# A minibinder against an Acinetobacter TetR/AcrR regulator

The target was a TetR/AcrR family transcriptional regulator from the Acinetobacter calcoaceticus/baumannii complex.

Target sequence: MNLDRHTQFLMRKEKILSVAEKLLLENNQEITLDELVAELDIAKGTLYKHFRSKNELLLELIIQNEKQILEISQKYNTDFKEYAPRYMLHHLLTPGKTILLHQLEENLTMTESKLKHLFEELYEVRQQRILAIKDITESYLKSLNYDMSICDYLSYIWSLTY

Starting binder: MEELLERLEEILEELEELVRRKFVDGEKVDESEVISVGDALGKVMEEAEDDEELKDELFDYMIKAYFMVKRLSGFRFRDFFFFLN

Modelled complex:
Amino acid sequence: MNLDRHTQFLMRKEKILSVAEKLLLENNQEITLDELVAELDIAKGTLYKHFRSKNELLLELIIQNEKQILEISQKYNTDFKEYAPRYMLHHLLTPGKTILLHQLEENLTMTESKLKHLFEELYEVRQQRILAIKDITESYLKSLNYDMSICDYLSYIWSLTY
Amino acid sequence: MEELLERLEEILEELEELVRRKFVDGEKVDESEVISVGDALGKVMEEAEDDEELKDELFDYMIKAYFMVKRLSGFRFRDFFFFLN
């Protein structure tokens, strides 16, 4: 089957991100673009069609994960007790990935000054997640006769963990 | 039902020990230990998914355990404010 050019471009981008994630997990969170193109068996110019820099690739990995979580928030936006386990499972079924992406984001936030548009996309996706589950979270808290905000609830649970 | 509750209690005990080691005793906790207990928690949650009574009984324990895993993973409370906002 001959896929159209746009579909082939997106499939290659997804393949690059998948291999990059695998290598990052295997190599203690470090890769070079040379290692990545070697593992993919592609030309470096092909990689640059998708990502202008290593930091762009890393930030796109983080955004991809956030969009997967947004999909969960949109699919399960009617009942907090259905939403919360699925959100937690997303992170717990791939705990190495969760740790990797958190550490990458902290580093990129402190060191990267040029990818403003991608950071804006990341933060907008997060805002969409929060808005998607706001009503069901408030409804859940009301059903427990709690007069507290989402922030107060999370702070309380956090305090129980020391 | 009792089996999953016991597994979750064991996971919470392990998490409490890891939290004590890392944050009270100042010891380094290997990332692999956190991944292992996080994976165990994920399996308990998967097994409970189709049992509504069990989900209700275990819900708050699962959230507590989840936050302990995230705290051990290097997340701060601010990272969880509105789910990493």

All structures and outcomes here were computed, with each verdict resting on a predicted interface rather than an experiment.

## Helix 3 and its neighbours

The first candidate made the binder edits I63→V + R71→N + F75→M + N85→E. I63 had rested on target M88, R71 on target W158 and Y162, F75 on target T98 and H102, and N85 on target I130. It ranked far worse than the starting design, which remained the reference. No reliable pose emerged, so the loss could not be traced to one edit.

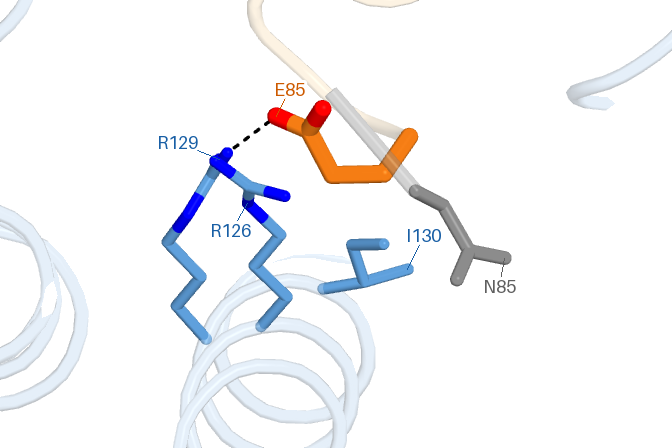
Binder N85→E near target R126, R129 and I130, with the old side chain gray, the new one orange and target residues blue. Dashes in these pictures mark polar contacts in a single prediction; the description keeps to bonds found in a majority of the models.

E52→L + Y66→Q altered helix 3, where E52 lay near the like-charged target E82 and Y66 nestled against target Y87, M88, H91 and L92. The predicted loss was large, and the binder could not be placed with confidence. Putting a polar amide against that mostly hydrophobic patch was the likelier cause.

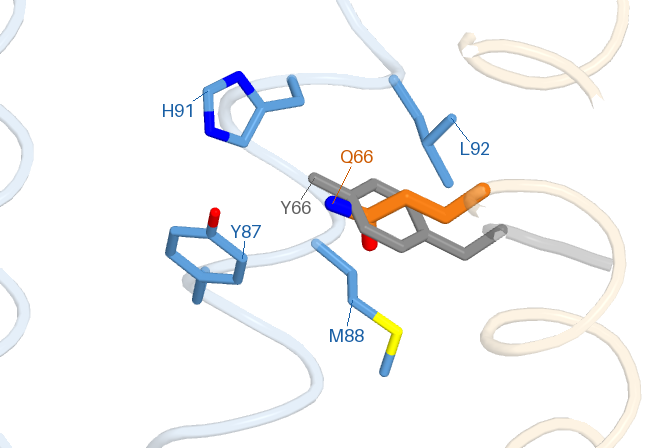
Binder Y66→Q beside target Y87, M88, H91 and L92.

In G38→A + L84→F, the helix 2 glycine had only grazed target L92, and the leucine in the C-terminal loop had lacked a steady partner. This candidate ranked better and became the reference. A38 met target P95, while F84 reached target F80, Y153 and L154. Added nonpolar contact plausibly explained the gain, though either edit could have supplied it.

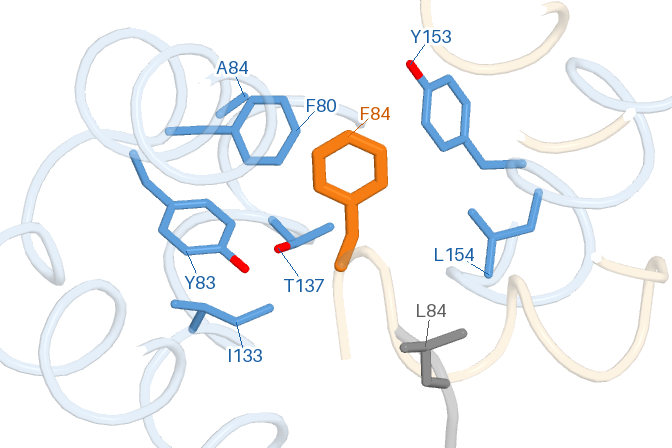
Binder L84→F near target F80, Y153 and L154, with the old binder overlaid on the new pose.

Next came I35→L + M45→W + K55→H + F83→M. In helix 2, I35 had covered target P95, G96 and I99, and M45 target P85, M88 and L89. K55 of helix 3 had formed a salt bridge with target E82, while loop residue F83 brushed target Y87 and R129. The candidate was far inferior by the score and had no dependable pose. Tryptophan may have been too bulky at 45, but it was not tested alone.

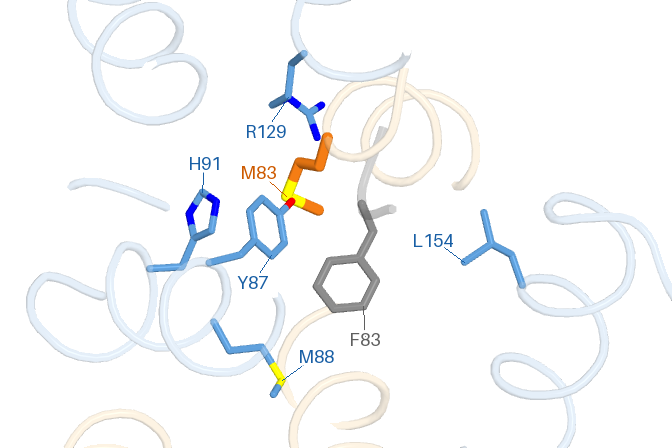
Binder F83→M near target Y87 and R129, with the variant overlaid on the earlier pose.

E52→R + Y66→W + K70→R + F75→T changed the acid near target E82, the ring on target Y87, M88, H91 and L92, a lysine skimming target H91 and T98, and the ring on target T98 and H102. Together these edits were expected to hurt greatly. R52 gained a salt bridge to target E82 and W66 kept the tyrosine's partners, but R70 only brushed target H91 and T75 hardly reached target H102. Binder D56 also lost its salt bridge to target K81. Weaker loop packing may have outweighed the improved charge pairing.

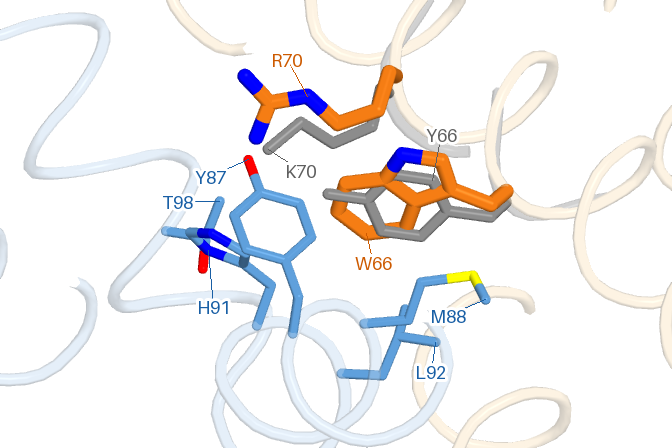
Binder Y66→W + K70→R beside target Y87, M88, H91, L92 and T98.

E49→R + F59→L + K64→P + F84→R followed. E49 of helix 2 had paired with target R86, and F59 of helix 3 had lain among target F80, K81, A84, P85 and Y140. K64 had grazed target L160 and T161, and F84 had met target F80, Y153 and L154. The ranking was about unchanged, and the reference stood. In a shifted pose, R49 touched target L93, L59 kept only target P85, and P64 and R84 had no steady partners. New packing by binder L41 and M62 may have compensated.

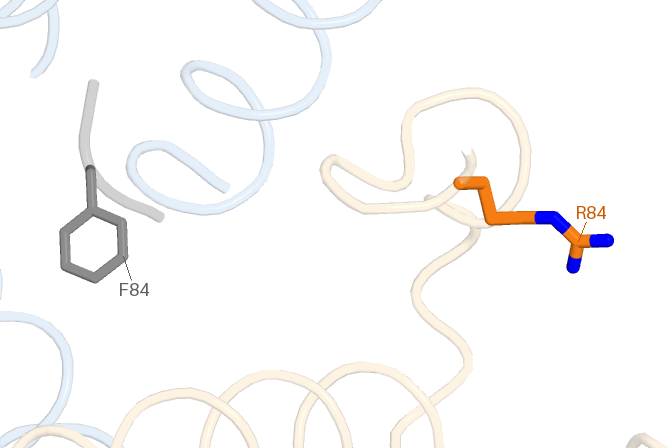
Binder F84→R, with the old binder overlaid on the new pose and no target residue near enough to draw.

Y66→F + F80→L removed the hydroxyl from the ring on target Y87, M88, H91 and L92 and shrank a loop residue lying on target W158. The result was a predicted gain, and both edits entered the reference. Both positions kept their partners, while binder R71 moved its hydrogen bond from the backbone of target T161 to that of W158. Phenylalanine may have spared the cost of burying a hydroxyl, although the contacts did not settle which edit helped.

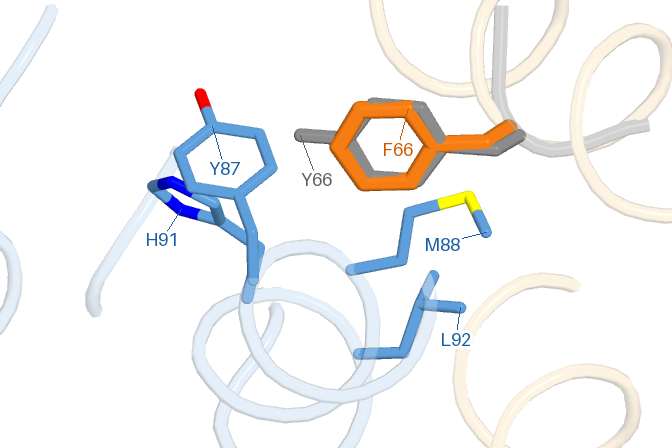
Binder Y66→F beside target Y87, M88, H91 and L92.

## The C-terminal loop and nearby helices

Before S73→A + F77→K, the serine ending helix 3 had touched target I99, and the loop phenylalanine target L154, S155 and W158. The candidate ranked level with the reference and was not retained. A73 stayed on target I99, K77 kept target W158, and binder F83 picked up target L154. Position 77 apparently did not need a ring.

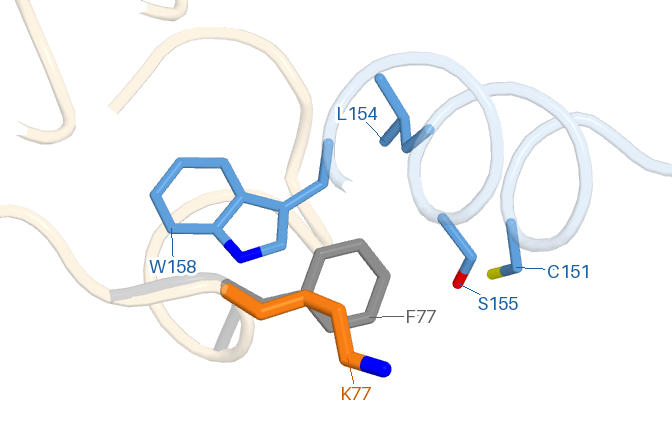
Binder F77→K near target C151, L154, S155 and W158.

K64→R + K70→R + F75→R + F81→Y replaced residues resting, respectively, on target L160, on H91, on T98 and H102, and on C151. A large predicted loss resulted. R70 hydrogen-bonded to target H91 and Y81 stayed on target C151, but R64 made only glancing contact and R75 lost target T98. The salt bridge from binder R76 to target E106 also disappeared. A charged chain at 75 may have seated the loop less well than the ring.

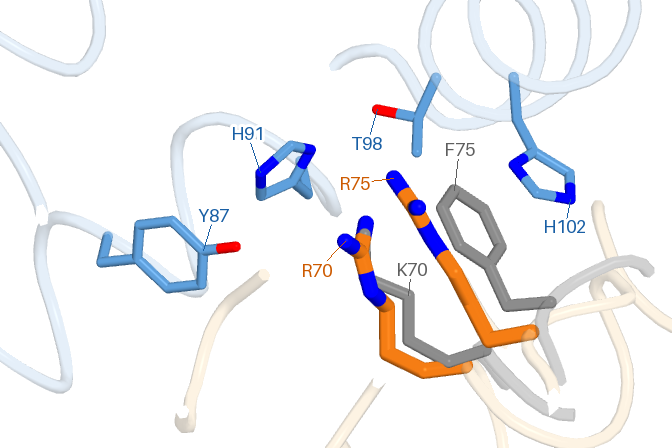
Binder F75→R + K70→R near target Y87, H91, T98 and H102.

F23→I + E31→Q + D60→N + F75→K spanned the binder. F23 of helix 1 had contacted target Y162, E31 of helix 2 target I99, and F75 target T98 and H102, while D60 of helix 3 barely reached target Y140. This candidate ranked worse. I23 still touched target Y162 but lost a backbone hydrogen bond to it, Q31 hydrogen-bonded to target Q103, and N60 remained marginal. K75 kept only target H102, again suggesting that the phenylalanine mattered.

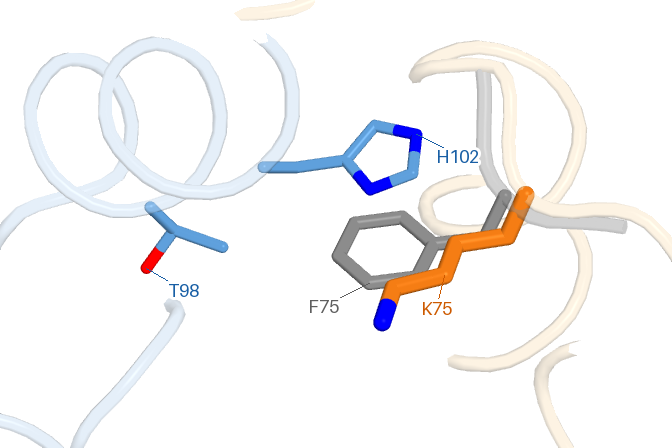
Binder F75→K beside target T98 and H102.

## The hydrophobic faces of the helices

In V19→I + I35→V + L41→K + F81→Q, V19 of helix 1 had skimmed target T161 and Y162, I35 had lain on target P95 and G96, L41 of helix 2 on target L92, and F81 on target C151. The set was expected to hurt severely, and no trustworthy pose was found. Putting a charge against the nonpolar target L92 was one plausible cause.

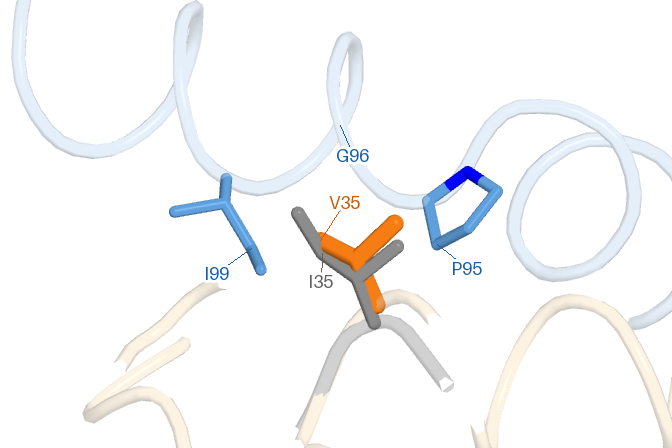
Binder I35→V near target P95, G96 and I99.

E31→A + F59→I + V69→R + F75→W changed the contact with target I99, the ring between target F80 and Y140, a helix 3 valine on target L92, and the ring on target T98 and H102. It ranked far below the reference, with its placement uncertain. R69 would again have brought a charge toward target L92, though the other edits could have shared the blame.

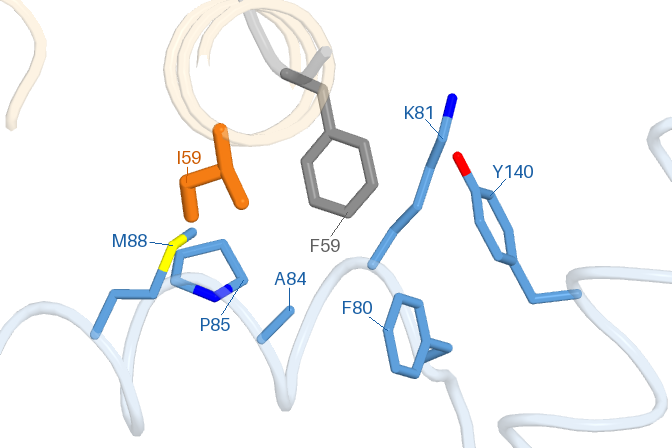
Binder F59→I among target F80, K81, A84, P85, M88 and Y140, with the variant overlaid on the earlier pose.

E49→S + D56→F + F66→L + D79→Y replaced the acids paired with target R86 and K81, the ring on target Y87, M88, H91 and L92, and a loop acid near target H102 and E106. The score was far inferior. The pose shifted, and L66 traded target Y87 and H91 for P85 and L89. Neither S49 nor F56 could keep a salt bridge, although Y79 hydrogen-bonded to target H102. Losing those bridges along with the ring probably let the helices slide.

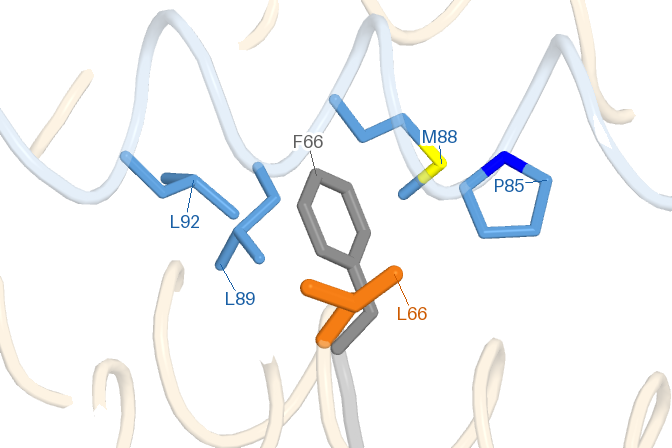
Binder F66→L near target P85, M88, L89 and L92, with the old binder overlaid on the new pose.

For M45→I + R76→K + F77→E + N85→Q, the methionine had covered target P85, M88 and L89. In the loop, R76 had paired with target E106, F77 had lain on target L154, S155 and W158, and N85 had been free of steady contact. The candidate was superior by the score and became the reference. I45 kept the methionine's partners, and E77 hydrogen-bonded to target S155 while still touching W158. K76 gave up the salt bridge and Q85 remained unengaged. The new hydrogen bond or the more rigid isoleucine may have helped, but neither was isolated.

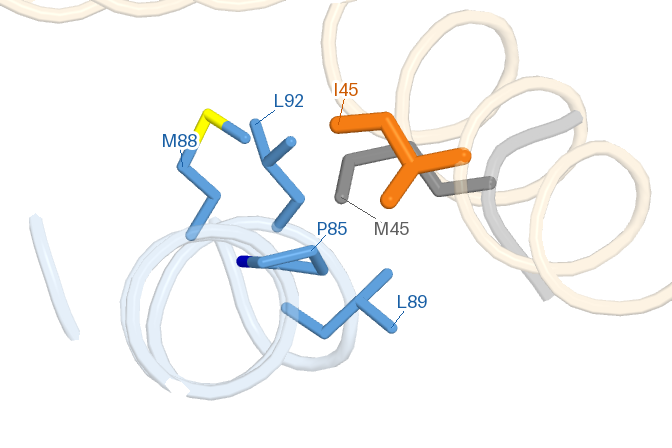
Binder M45→I beside target P85, M88, L89 and L92.

## Helix 3 and the edges of the interface

E16→R + D60→F changed a helix 1 residue without a steady partner and an aspartate that now hydrogen-bonded to target Y140. The predicted loss was large. R16 stayed out of contact, F60 merely brushed target Y153 and I157, and the pose moved. Replacing a polar anchor with a bulky ring was the likelier explanation.

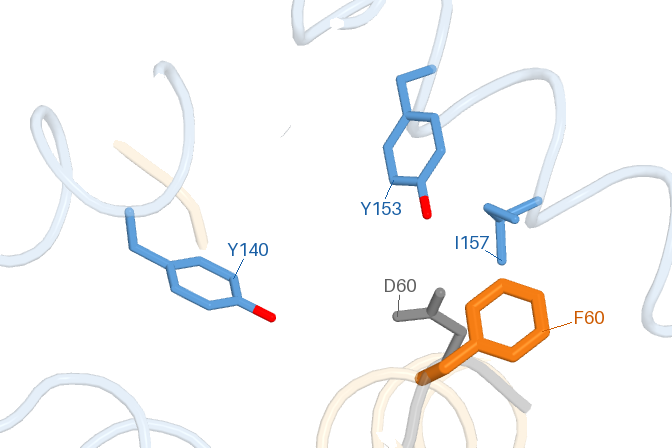
Binder D60→F near target Y140, Y153 and I157.

D39→N + F82→G altered a helix 2 acid grazing target L92 and a loop ring resting on target R126. The score hardly moved, so the reference was kept. N39 touched target P95, and the backbone of G82 hydrogen-bonded to target R129. The ring at 82 seemed dispensable.

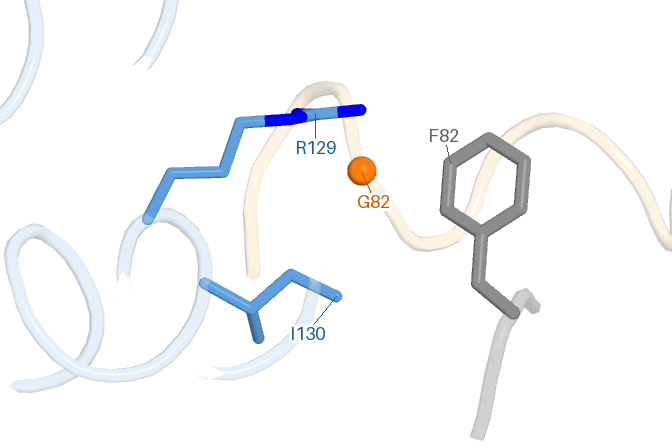
Binder F82→G near target R129 and I130, with the old binder overlaid on the new pose.

In F67→N + K76→R, the helix 3 ring had sat on target L154 and I157, and the lysine had skimmed target W158. This candidate ranked far worse. The binder adopted a different pose, in which neither new residue made steady contact. Because earlier references had carried R76, the loss of hydrophobic packing at 67 was the probable cause.

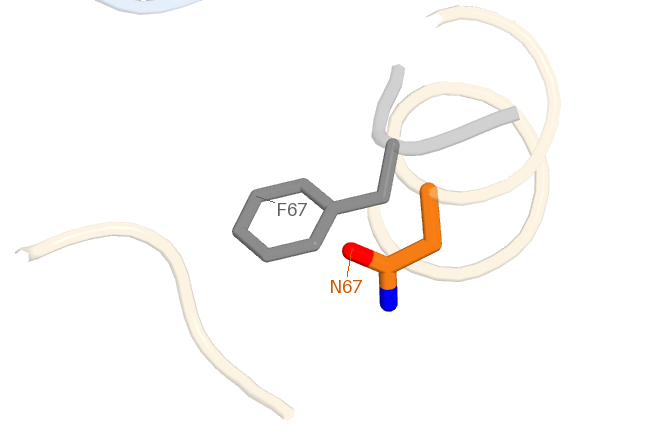
Binder F67→N, with the old binder overlaid on the new pose and no target residue near enough to draw.

G42→A + K55→Y replaced a helix 2 glycine just reaching target L89 and L92, and a lysine bonded to target E82 and the backbone of K81. The outcome was essentially a tie, leaving the reference in place. A42 settled on target L92 and Y55 on target K81 and P85, so new packing may have balanced the lost polar bonds.

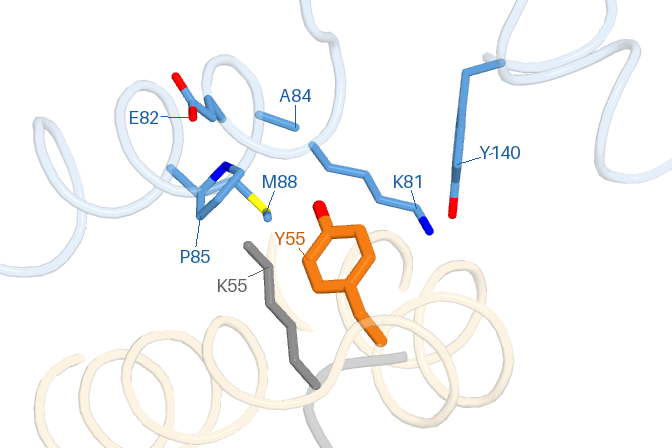
Binder K55→Y near target K81, E82, A84, P85, M88 and Y140.

## The interface as a whole

The best design carried G38→A + M45→I + Y66→F + R76→K + F77→E + F80→L + L84→F + N85→Q. It ranked far better than the start, and its interface was predicted with confidence.

Final binder: MEELLERLEEILEELEELVRRKFVDGEKVDESEVISVADALGKVIEEAEDDEELKDELFDYMIKAFFMVKRLSGFKERDLFFFFQ

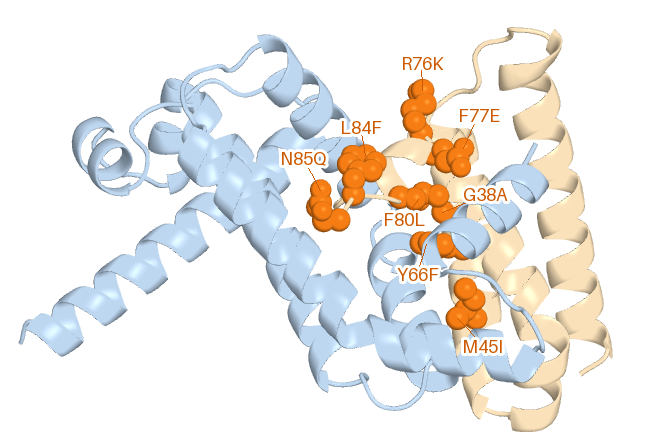
The final complex, with the target pale blue, the binder pale orange and side chains differing from the start as orange spheres.

The predictions favored a nonpolar face against the target helix surface from P85 to G96, supplied by binder I35, A38, L41, I45, I63 and V69. They favored phenylalanine at binder 66, against target Y87, M88, H91 and L92, at 67, against target L154 and I157, and at 75, against target T98 and H102. Every candidate that removed one of these phenylalanines ranked lower, though always with accompanying edits. F59 packed broadly, but leucine was tolerated there in a shifted pose.

Around this core, the preferred design used binder D60 to bond with target Y140, acids at 49 and 56 to pair with target R86 and K81, and R71 to hold target W158 and T161. Binder positions 55, 77, 82 and 84 appeared more permissive. The predictions argued against polar residues at 66 and 67, charges facing target L92, and bulky rings at 45 or 60.